Designing a minibinder against YbeY

A surface that mixes charged and oily side chains poses a chemical problem: a binder must cover the oily ones while replacing the water around the charged ones with suitable partners. Here that surface belongs to the endoribonuclease YbeY from Acetobacteraceae, and the binder is a helical protein of 65 residues. All structures and binding effects below are computed predictions, and none has been measured.

Target sequence: MEPPSSTGHIRKQDVAGPEDSPLSVTLVPQGQPDAPEILVRDRGWRCHVHDPEKIVWRALAACTEYGGLPGTVVLATDREVRRLNARHRGRNKPTNVLTFDPPPGYEGGDIILALETVLREARRAGRPVANHLAHLVVHGSLHLAGYDHHHPGEACEMEMLEARLLSRLGVPNPWKPHA

Starting binder: SPPRRQFADKRERLRAELPDLDELLIVDTVLTVKRKAREAGGMSIEEVRALFQRVGPEVLREAAQ

Modelled complex:
């Protein structure tokens, strides 16, 4: 499974890939990686975020106790997200992130992020892009785990949980004005 | 636990069979299959495989419009 903070150890399931057997010979059963696939679709992510895959991985690892990992996280563009949103009409109305639940009997939903919107939101909030990326991945992961923010009580609980998970990643509480 | 890797395997297969296929169309194909399986209330592995064979060409045709 899976990749490091002050509280939510990304065991990255440890990024290096856990091998039980001592040798490359053991390689590798079919169907080997359970790990999420992280697809970076535009170099703009790398221009604004150092090692965006690591940021995504750390955020996912912080969420593991609340649900399984997504199958795929796609770091995409506004254009790509708009196209997918139009075609699939997910539950996610803001275009900054789309989430898709897995079918019954399967695990691994999908999280898809729109670069230009993420950049704009980070700028508007005065927040480093890496921190906003981490927040949106935590947010999407909690949605896939069944958390909901459409009811007031649930929204408050979800925001508090997001803040706690982000604190483990060293990311300031996004719901609180910074002094 | 359910095999998340089944969809990863299908992405690899699409890349191999259609090497000029845009990666976004691969993502779209997988999302379409997942959505159809969800709408059906779930699908067996065999049903998912059959669905991939139908949806892939459909997504390509729609992208060409």
């Amino acid at each position: 499974m899976e990749p490091p903070s002050s509280t939510g150890h990304i065991r990255k399931q440890d990024v290096a890939g856990p091998e039980d057997s001592p040798l490359s010979v053991t390689l590798v059963p079919q169907g080997q990686p359970d790990a999420p696939e992280i697809l970076v679709r535009d170099r703009g992510w790398r221009c604004h975020v150092h090692d965006p895959e690591k940021i995504v991985w750390r955020a996912l690892a912080a969420c593991t106790e609340y649900g399984g990992l997504p199958g795929t996280v796609v770091l995409a563009t506004d254009r790509e997200v708009r196209r997918l949103n139009a075609r699939h009409r997910g539950r996610n109305k803001p275009t900054n992130v789309l989430t898709f639940d897995p079918p019954p009997g399967y695990e691994g939903g999908d999280i898809i992020l729109a670069l230009e919107t993420v950049l704009r939101e980070a700028r508007r909030a005065g927040r480093p892009v890496a921190n906003h990326l981490a927040h949106l991945v935590v947010h999407g992961s909690l949605h896939l785990a069944g958390y909901d923010h459409h009811h007031p009580g649930e929204a408050c609980e979800m925001e508090m949980l997001e803040a706690r998970l982000l604190s483990r990643l060293g990311v300031p509480n996004p719901w609180k004005p910074h002094a | 636990s359910p095999p998340r890797r089944q969809f990863a395997d299908k992405r690899e297969r699409l890349r191999a069979e259609l090497p000029d296929l845009d990666e976004l169309l691969i993502v779209d194909t997988v999302l379409t299959v997942k959505r159809k399986a969800r709408e059906a209330g779930g699908m067996s592995i065999e049903e998912v495989r059959a669905l991939f064979q139908r949806v892939g060409p459909e997504v390509l045709r729609e992208a060409a419009q």

Every swap is made in the binder. Each mutant is compared with the parent, the best design so far.

1. Binder Arg4 hydrogen-bonds to the backbone of target Asp34 and Leu69, binder Lys34 forms a salt bridge with target Asp110, and binder Ser44 grazes target Tyr106. Would swapping arginine 4 to lysine, lysine 34 to arginine and serine 44 to glycine make the binder better? Probably not; it looks far worse, with no reliable predicted pose. Every charge is preserved, so side-chain shape or backbone flexibility may matter, but no swap can be singled out.

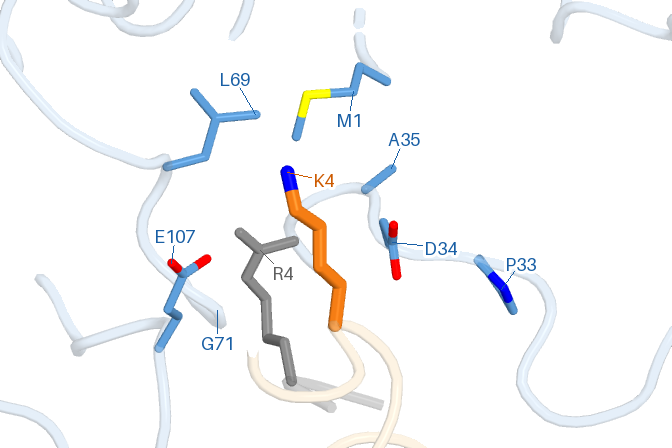
Arginine 4 to lysine, overlaid on the parent's pose near target Asp34, Leu69 and Gly71, with the old side chain gray, the new one orange and target residues blue. The close-ups each come from a single predicted structure, whose polar contacts are dashed; the discussion ignores those that don't recur across predictions.

2. In the second helix, binder Asp28 pairs with target Arg87 and hydrogen-bonds to His88. Suppose aspartate 28 to glycine were present, with lysine 34 to glutamine opposite target Asp110 and serine 44 to leucine beside target Tyr106. Would this be a poorer binder? Yes, a much poorer one is predicted, and it cannot be placed with confidence. Lost charge pairing and a helix-loosening glycine are both plausible causes.

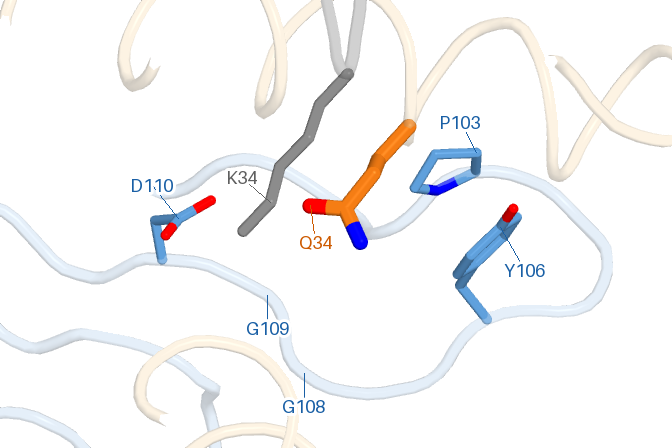
Lysine 34 to glutamine, overlaid on the parent's pose near target Pro103 and Asp110.

3. Binder Arg11 bridges to target Glu37 and hydrogen-bonds to Thr72, while binder Leu31 nestles against target Leu84, His88, Phe100 and Asp110. Is the interaction likely to be reinforced by arginine 11 to lysine and leucine 31 to lysine, plus lysine 34 to arginine beside target Asp110? No, it is likely badly undermined, and no trustworthy pose emerges. Putting a charge into a largely oily patch is a natural suspect, though the swaps are not separated.

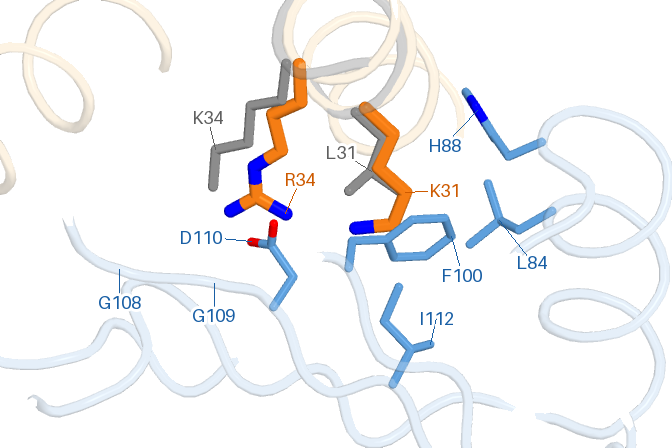
Leucine 31 to lysine and lysine 34 to arginine, overlaid on the parent's pose near target Leu84, Phe100 and Asp110.

4. Binder Arg5, early in the first helix, only brushes target Pro33 and Asp34. Is arginine 5 to lysine expected to bind better or worse than the parent? Neither; it is predicted to be about the same, so the parent stays. The lysine makes no lasting contact, and there is probably little to lose here in this pose.

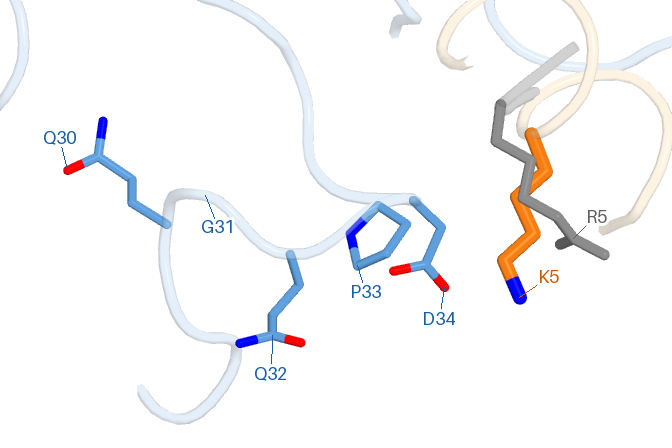
Arginine 5 to lysine near target Pro33 and Asp34.

5. Binder Leu24, in the second helix, rests against target Glu80, Arg83 and Leu84. How does leucine 24 to arginine alter recognition of the target? Predicted recognition worsens, and the pose becomes uncertain. Although target Glu80 offers an opposite charge, the arginine would also lie near Arg83, and it may cover Leu84 less well than a leucine does.

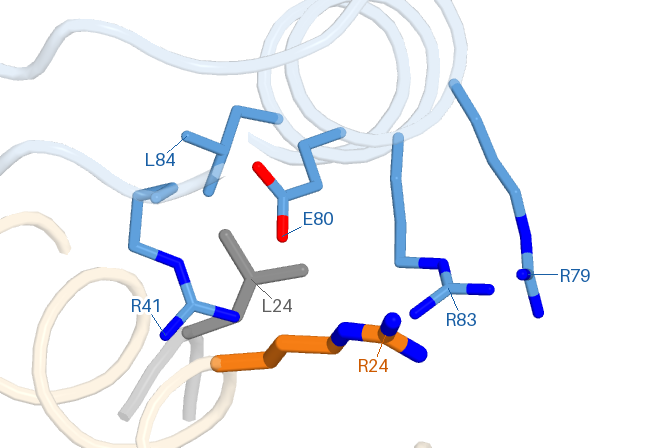
Leucine 24 to arginine, overlaid on the parent's pose near target Glu80, Arg83 and Leu84.

6. Binder Arg11 pairs with target Glu37, and binder Glu23 leans on target Arg41. Binder Arg35 hydrogen-bonds to target His88 but sits near the like charge of Arg87. Gain, loss or no change from arginine 11 to leucine, glutamate 23 to tryptophan and arginine 35 to threonine? A large predicted loss, with no dependable pose. Any relief from repulsion may be outweighed by the missing salt bridge or the tryptophan's bulk.

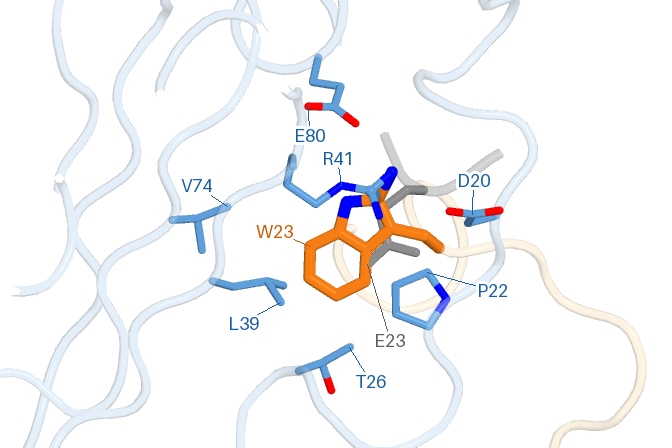
Glutamate 23 to tryptophan near target Leu39, Arg41 and Val74.

7. Binder Pro3, at the start of the first helix, just reaches Tyr106 in a target loop. Would proline 3 to lysine make the binder better? Probably, yes, and by a wide margin; this mutant becomes the parent. The lysine lies against target Tyr106, which gains hydrogen bonds from binder Gln6 and the backbone of binder Ser44 and Ile45. Contacts from binder Arg4 to target Gly71 and binder Glu23 to target Arg41 fade. The long lysine chain probably helps seat the ring where the binder's backbone can hold it.

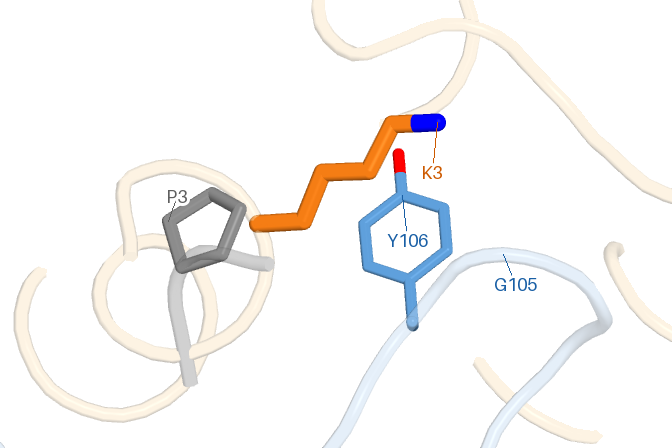
Proline 3 to lysine near target Gly105 and Tyr106.

8. Binder Arg4 now hydrogen-bonds to the backbone of target Asp34, Leu69 and Pro70. Binder Asp22 pairs with target Arg41, and binder Leu25 skims target Arg83. Suppose arginine 4 to asparagine, aspartate 22 to leucine and leucine 25 to isoleucine were present. Would this be a poorer binder? Yes, a far poorer one in the prediction, with no settled pose. Asparagine is probably too short to replace the arginine, and leucine cannot form a salt bridge, so either could contribute.

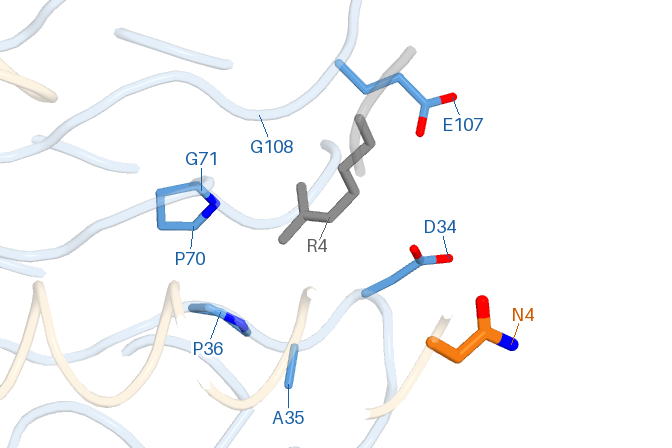
Arginine 4 to asparagine, overlaid on the parent's pose near target Asp34, Pro70 and Gly71.

9. Binder Glu46, early in the third helix, has no lasting contact with the target. Is the interaction likely to be reinforced by glutamate 46 to proline? No, it is likely left as is, and the swap is not kept. The proline also stays clear of the target. Binder Ile45 settles against target Tyr106 while binder Gln6 lets go of it. A helix's first turn often tolerates proline, which may explain the indifference.

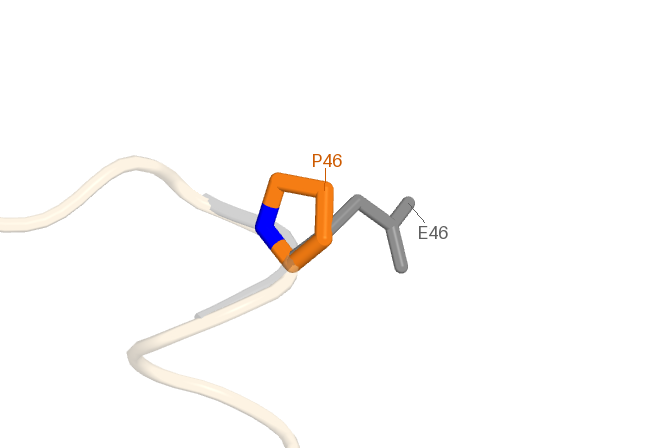
Glutamate 46 to proline, with no target residue close enough to draw.

10. In the current parent, binder Arg5 rests on target Pro33 and forms a salt bridge with Asp34. Is arginine 5 to tyrosine expected to bind better or worse? Much worse. The tyrosine touches target Asp34 but cannot pair with its charge. Binder Lys3 picks up target Gly105, while the backbone of binder Ser44 and Ile45 loses target Tyr106. Since lysine was tolerated in the earlier parent, a flexible positive side chain may suit this position better than a ring.

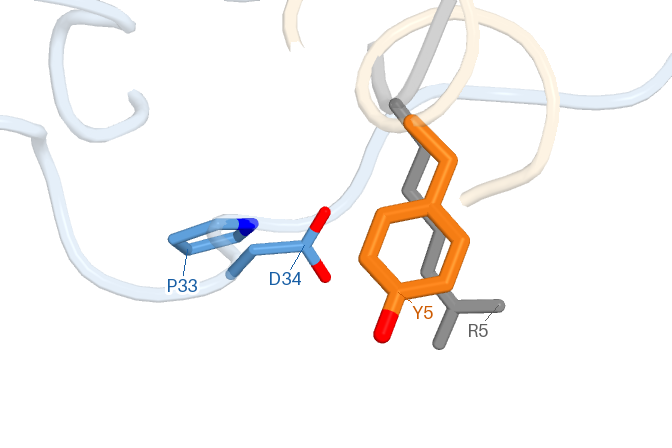
Arginine 5 to tyrosine near target Pro33 and Asp34.

11. Binder Asp28 lies against target Leu84, pairs with Arg87 and hydrogen-bonds to His88. How does aspartate 28 to glutamine alter recognition? Predicted recognition worsens sharply. The glutamine still touches target Leu84 and Arg87, but both the salt bridge and the hydrogen bond vanish, and binder Leu31 slips off target Leu84. A short, negative side chain appears to fit here in a way that a longer, neutral one cannot.

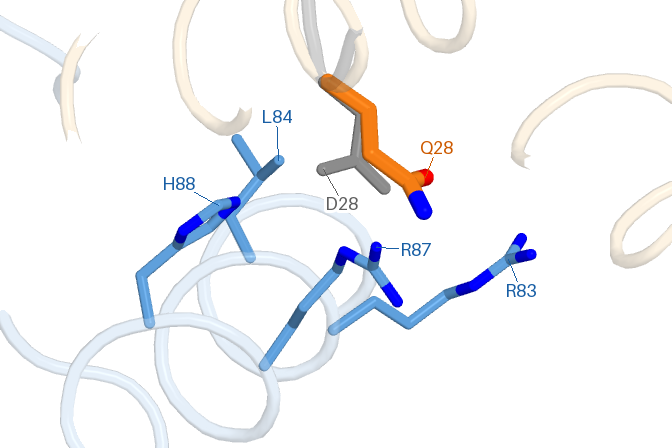
Aspartate 28 to glutamine near target Leu84, Arg87 and His88.

12. Binder Asp22, in the loop before the second helix, pairs with target Arg41. Gain, loss or no change from aspartate 22 to valine? A large computed loss, leaving no credible pose. Valine cannot balance the arginine's charge, and it would also give up any help the aspartate lends in capping the helix. This fits the earlier mutant carrying leucine here.

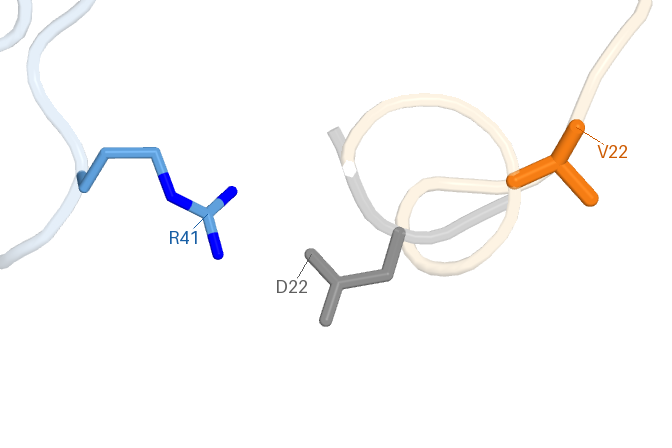
Aspartate 22 to valine, overlaid on the parent's pose near target Arg41.

13. Binder Arg4 grips the target's backbone, binder Arg5 pairs with target Asp34, and binder Glu62 pairs with target Arg87. Would arginine 4 to glutamine, arginine 5 to glutamate and glutamate 62 to lysine make the binder better? Probably not; it looks far worse, and its placement is unresolved. The reversals would set like charges against target Asp34 and Arg87, but their effects cannot be separated from the loss of binder Arg4.

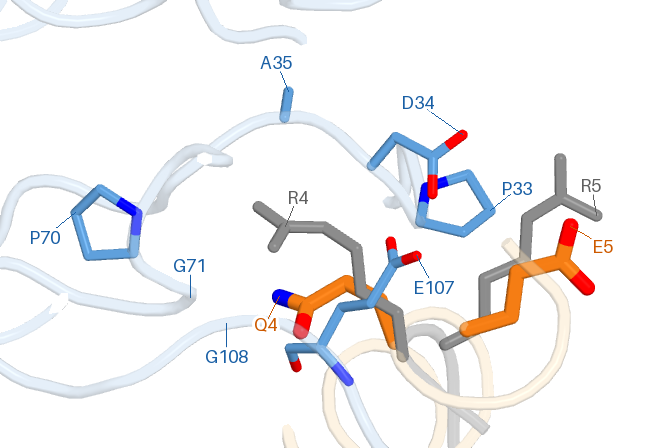
Arginine 4 to glutamine and arginine 5 to glutamate near target Pro33, Asp34 and Pro70.

14. Binder Glu12, in the first helix, sits near the like charge of target Glu37, while binder Lys10 and Glu46 make no regular contact. Suppose lysine 10 to glutamine, glutamate 12 to glutamine and glutamate 46 to proline were present. Would this be a poorer binder? No, a better one is predicted, and all three swaps pass into the new parent. Binder Gln12 hydrogen-bonds to target Glu37, the other new residues stay off the target, and binder Ile45 again meets target Tyr106 as binder Gln6 releases it. Proline alone made little difference, so turning repulsion into a hydrogen bond is the likeliest explanation, although position 12 is never tested alone.

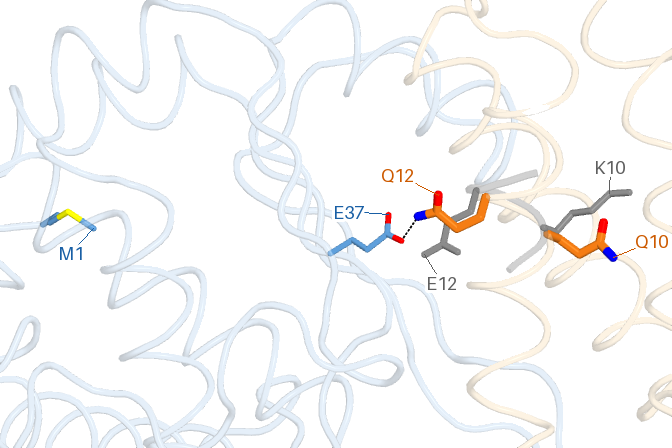
Glutamate 12 to glutamine and lysine 10 to glutamine, with target Met1 and Glu37.

15. Binder Glu62, in the third helix, forms a salt bridge with target Arg87, whereas binder Leu25 and Gln53 have no steady partners. Is the interaction likely to be reinforced by leucine 25 to valine, glutamine 53 to glutamate and glutamate 62 to alanine? No, it is likely left about as it is, and the parent stands. The alanine scarcely reaches target Arg87, and the other two remain out of contact. This salt bridge may be dispensable because binder Asp28 already serves that arginine.

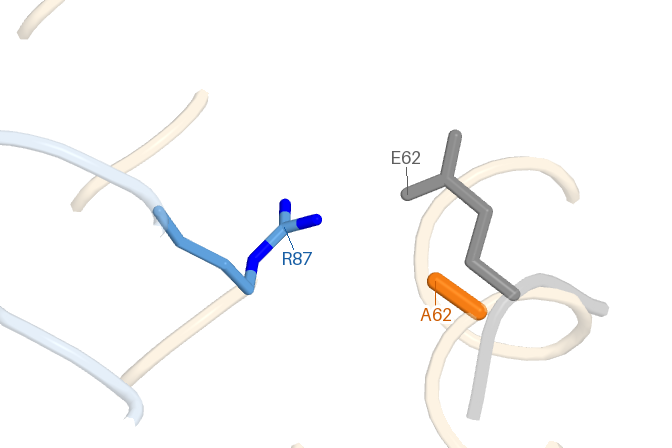
Glutamate 62 to alanine near target Arg87.

16. Binder Phe7, in the first helix, lies against target Pro103 and Tyr106. Is phenylalanine 7 to leucine expected to bind better or worse? Far worse. The leucine keeps target Tyr106 but loses Pro103. Binder Gln6 regains its bond to the tyrosine, yet the backbone of binder Met43, Ser44 and Ile45 lets go. The broad aromatic ring probably positions this target loop for those hydrogen bonds.

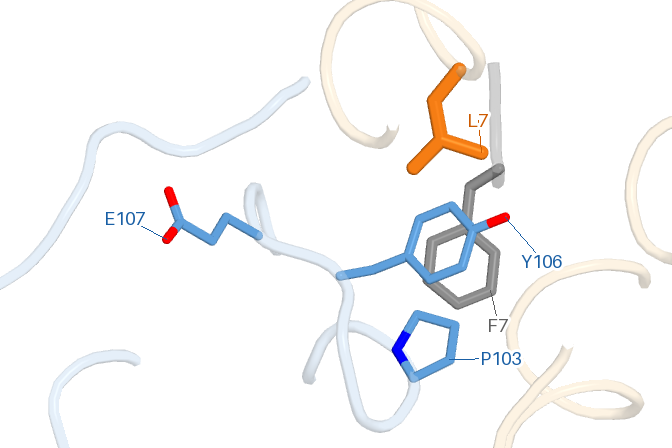
Phenylalanine 7 to leucine near target Pro103, Tyr106 and Glu107.

17. Binder Gln6 and Leu25 have no persistent contacts in this parent, and binder Glu62 pairs with target Arg87. How do glutamine 6 to glutamate, leucine 25 to valine and glutamate 62 to alanine alter recognition? Predicted recognition is essentially unchanged, so none is kept. Positions 6 and 25 stay off the target, the alanine only grazes target Arg87, and binder Arg4 now touches target Glu107. Again, the lost salt bridge seems to cost little.

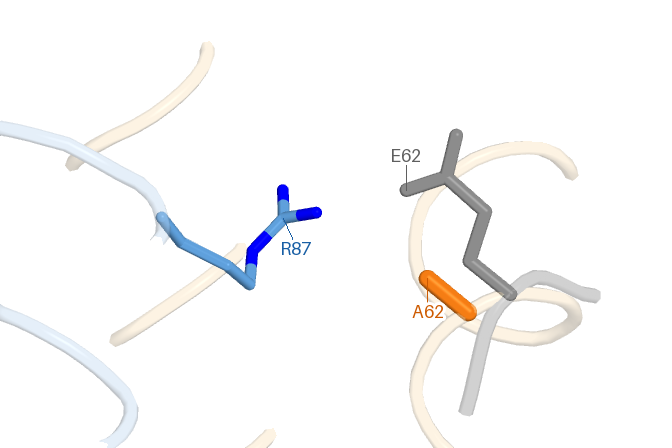
Glutamate 62 to alanine, drawn with target Arg87.

The best design overall is mutant 14, which carries proline 3 to lysine, lysine 10 to glutamine, glutamate 12 to glutamine and glutamate 46 to proline. It is predicted to bind far better than the starting design, with a confidently modelled interface.

Final binder: SPKRRQFADQRQRLRAELPDLDELLIVDTVLTVKRKAREAGGMSIPEVRALFQRVGPEVLREAAQ

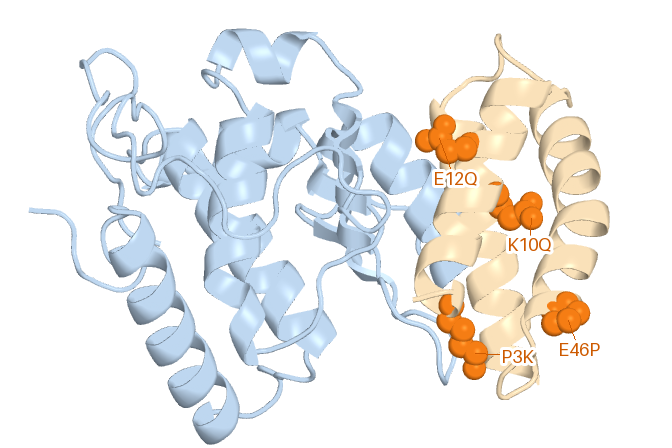
The final complex, with the target pale blue, the binder pale orange and side chains that differ from the start as orange spheres.

The predictions favor a binder that encloses target Tyr106, using lysine at position 3, an aromatic ring at 7 and backbone hydrogen bonds from 43 to 45. They also favor aspartate at 22 for target Arg41, aspartate at 28 for target Arg87 and His88, leucine at 24 against target Leu84, and a positive side chain at 5 near target Asp34. Beside target Glu37, a neutral hydrogen-bond donor at 12 appears preferable to an acid.

Binder Arg4, Arg11, Leu31 and Lys34 also look worth keeping, for the target's backbone, Glu37, the patch around Phe100 and Asp110 respectively, although they were changed only alongside other residues. Binder positions 6, 25, 46, 53 and 62 seem tolerant of some substitutions. The predictions argue against removing the acids at 22 or 28, putting arginine at 24 or tyrosine at 5, and shrinking the ring at 7.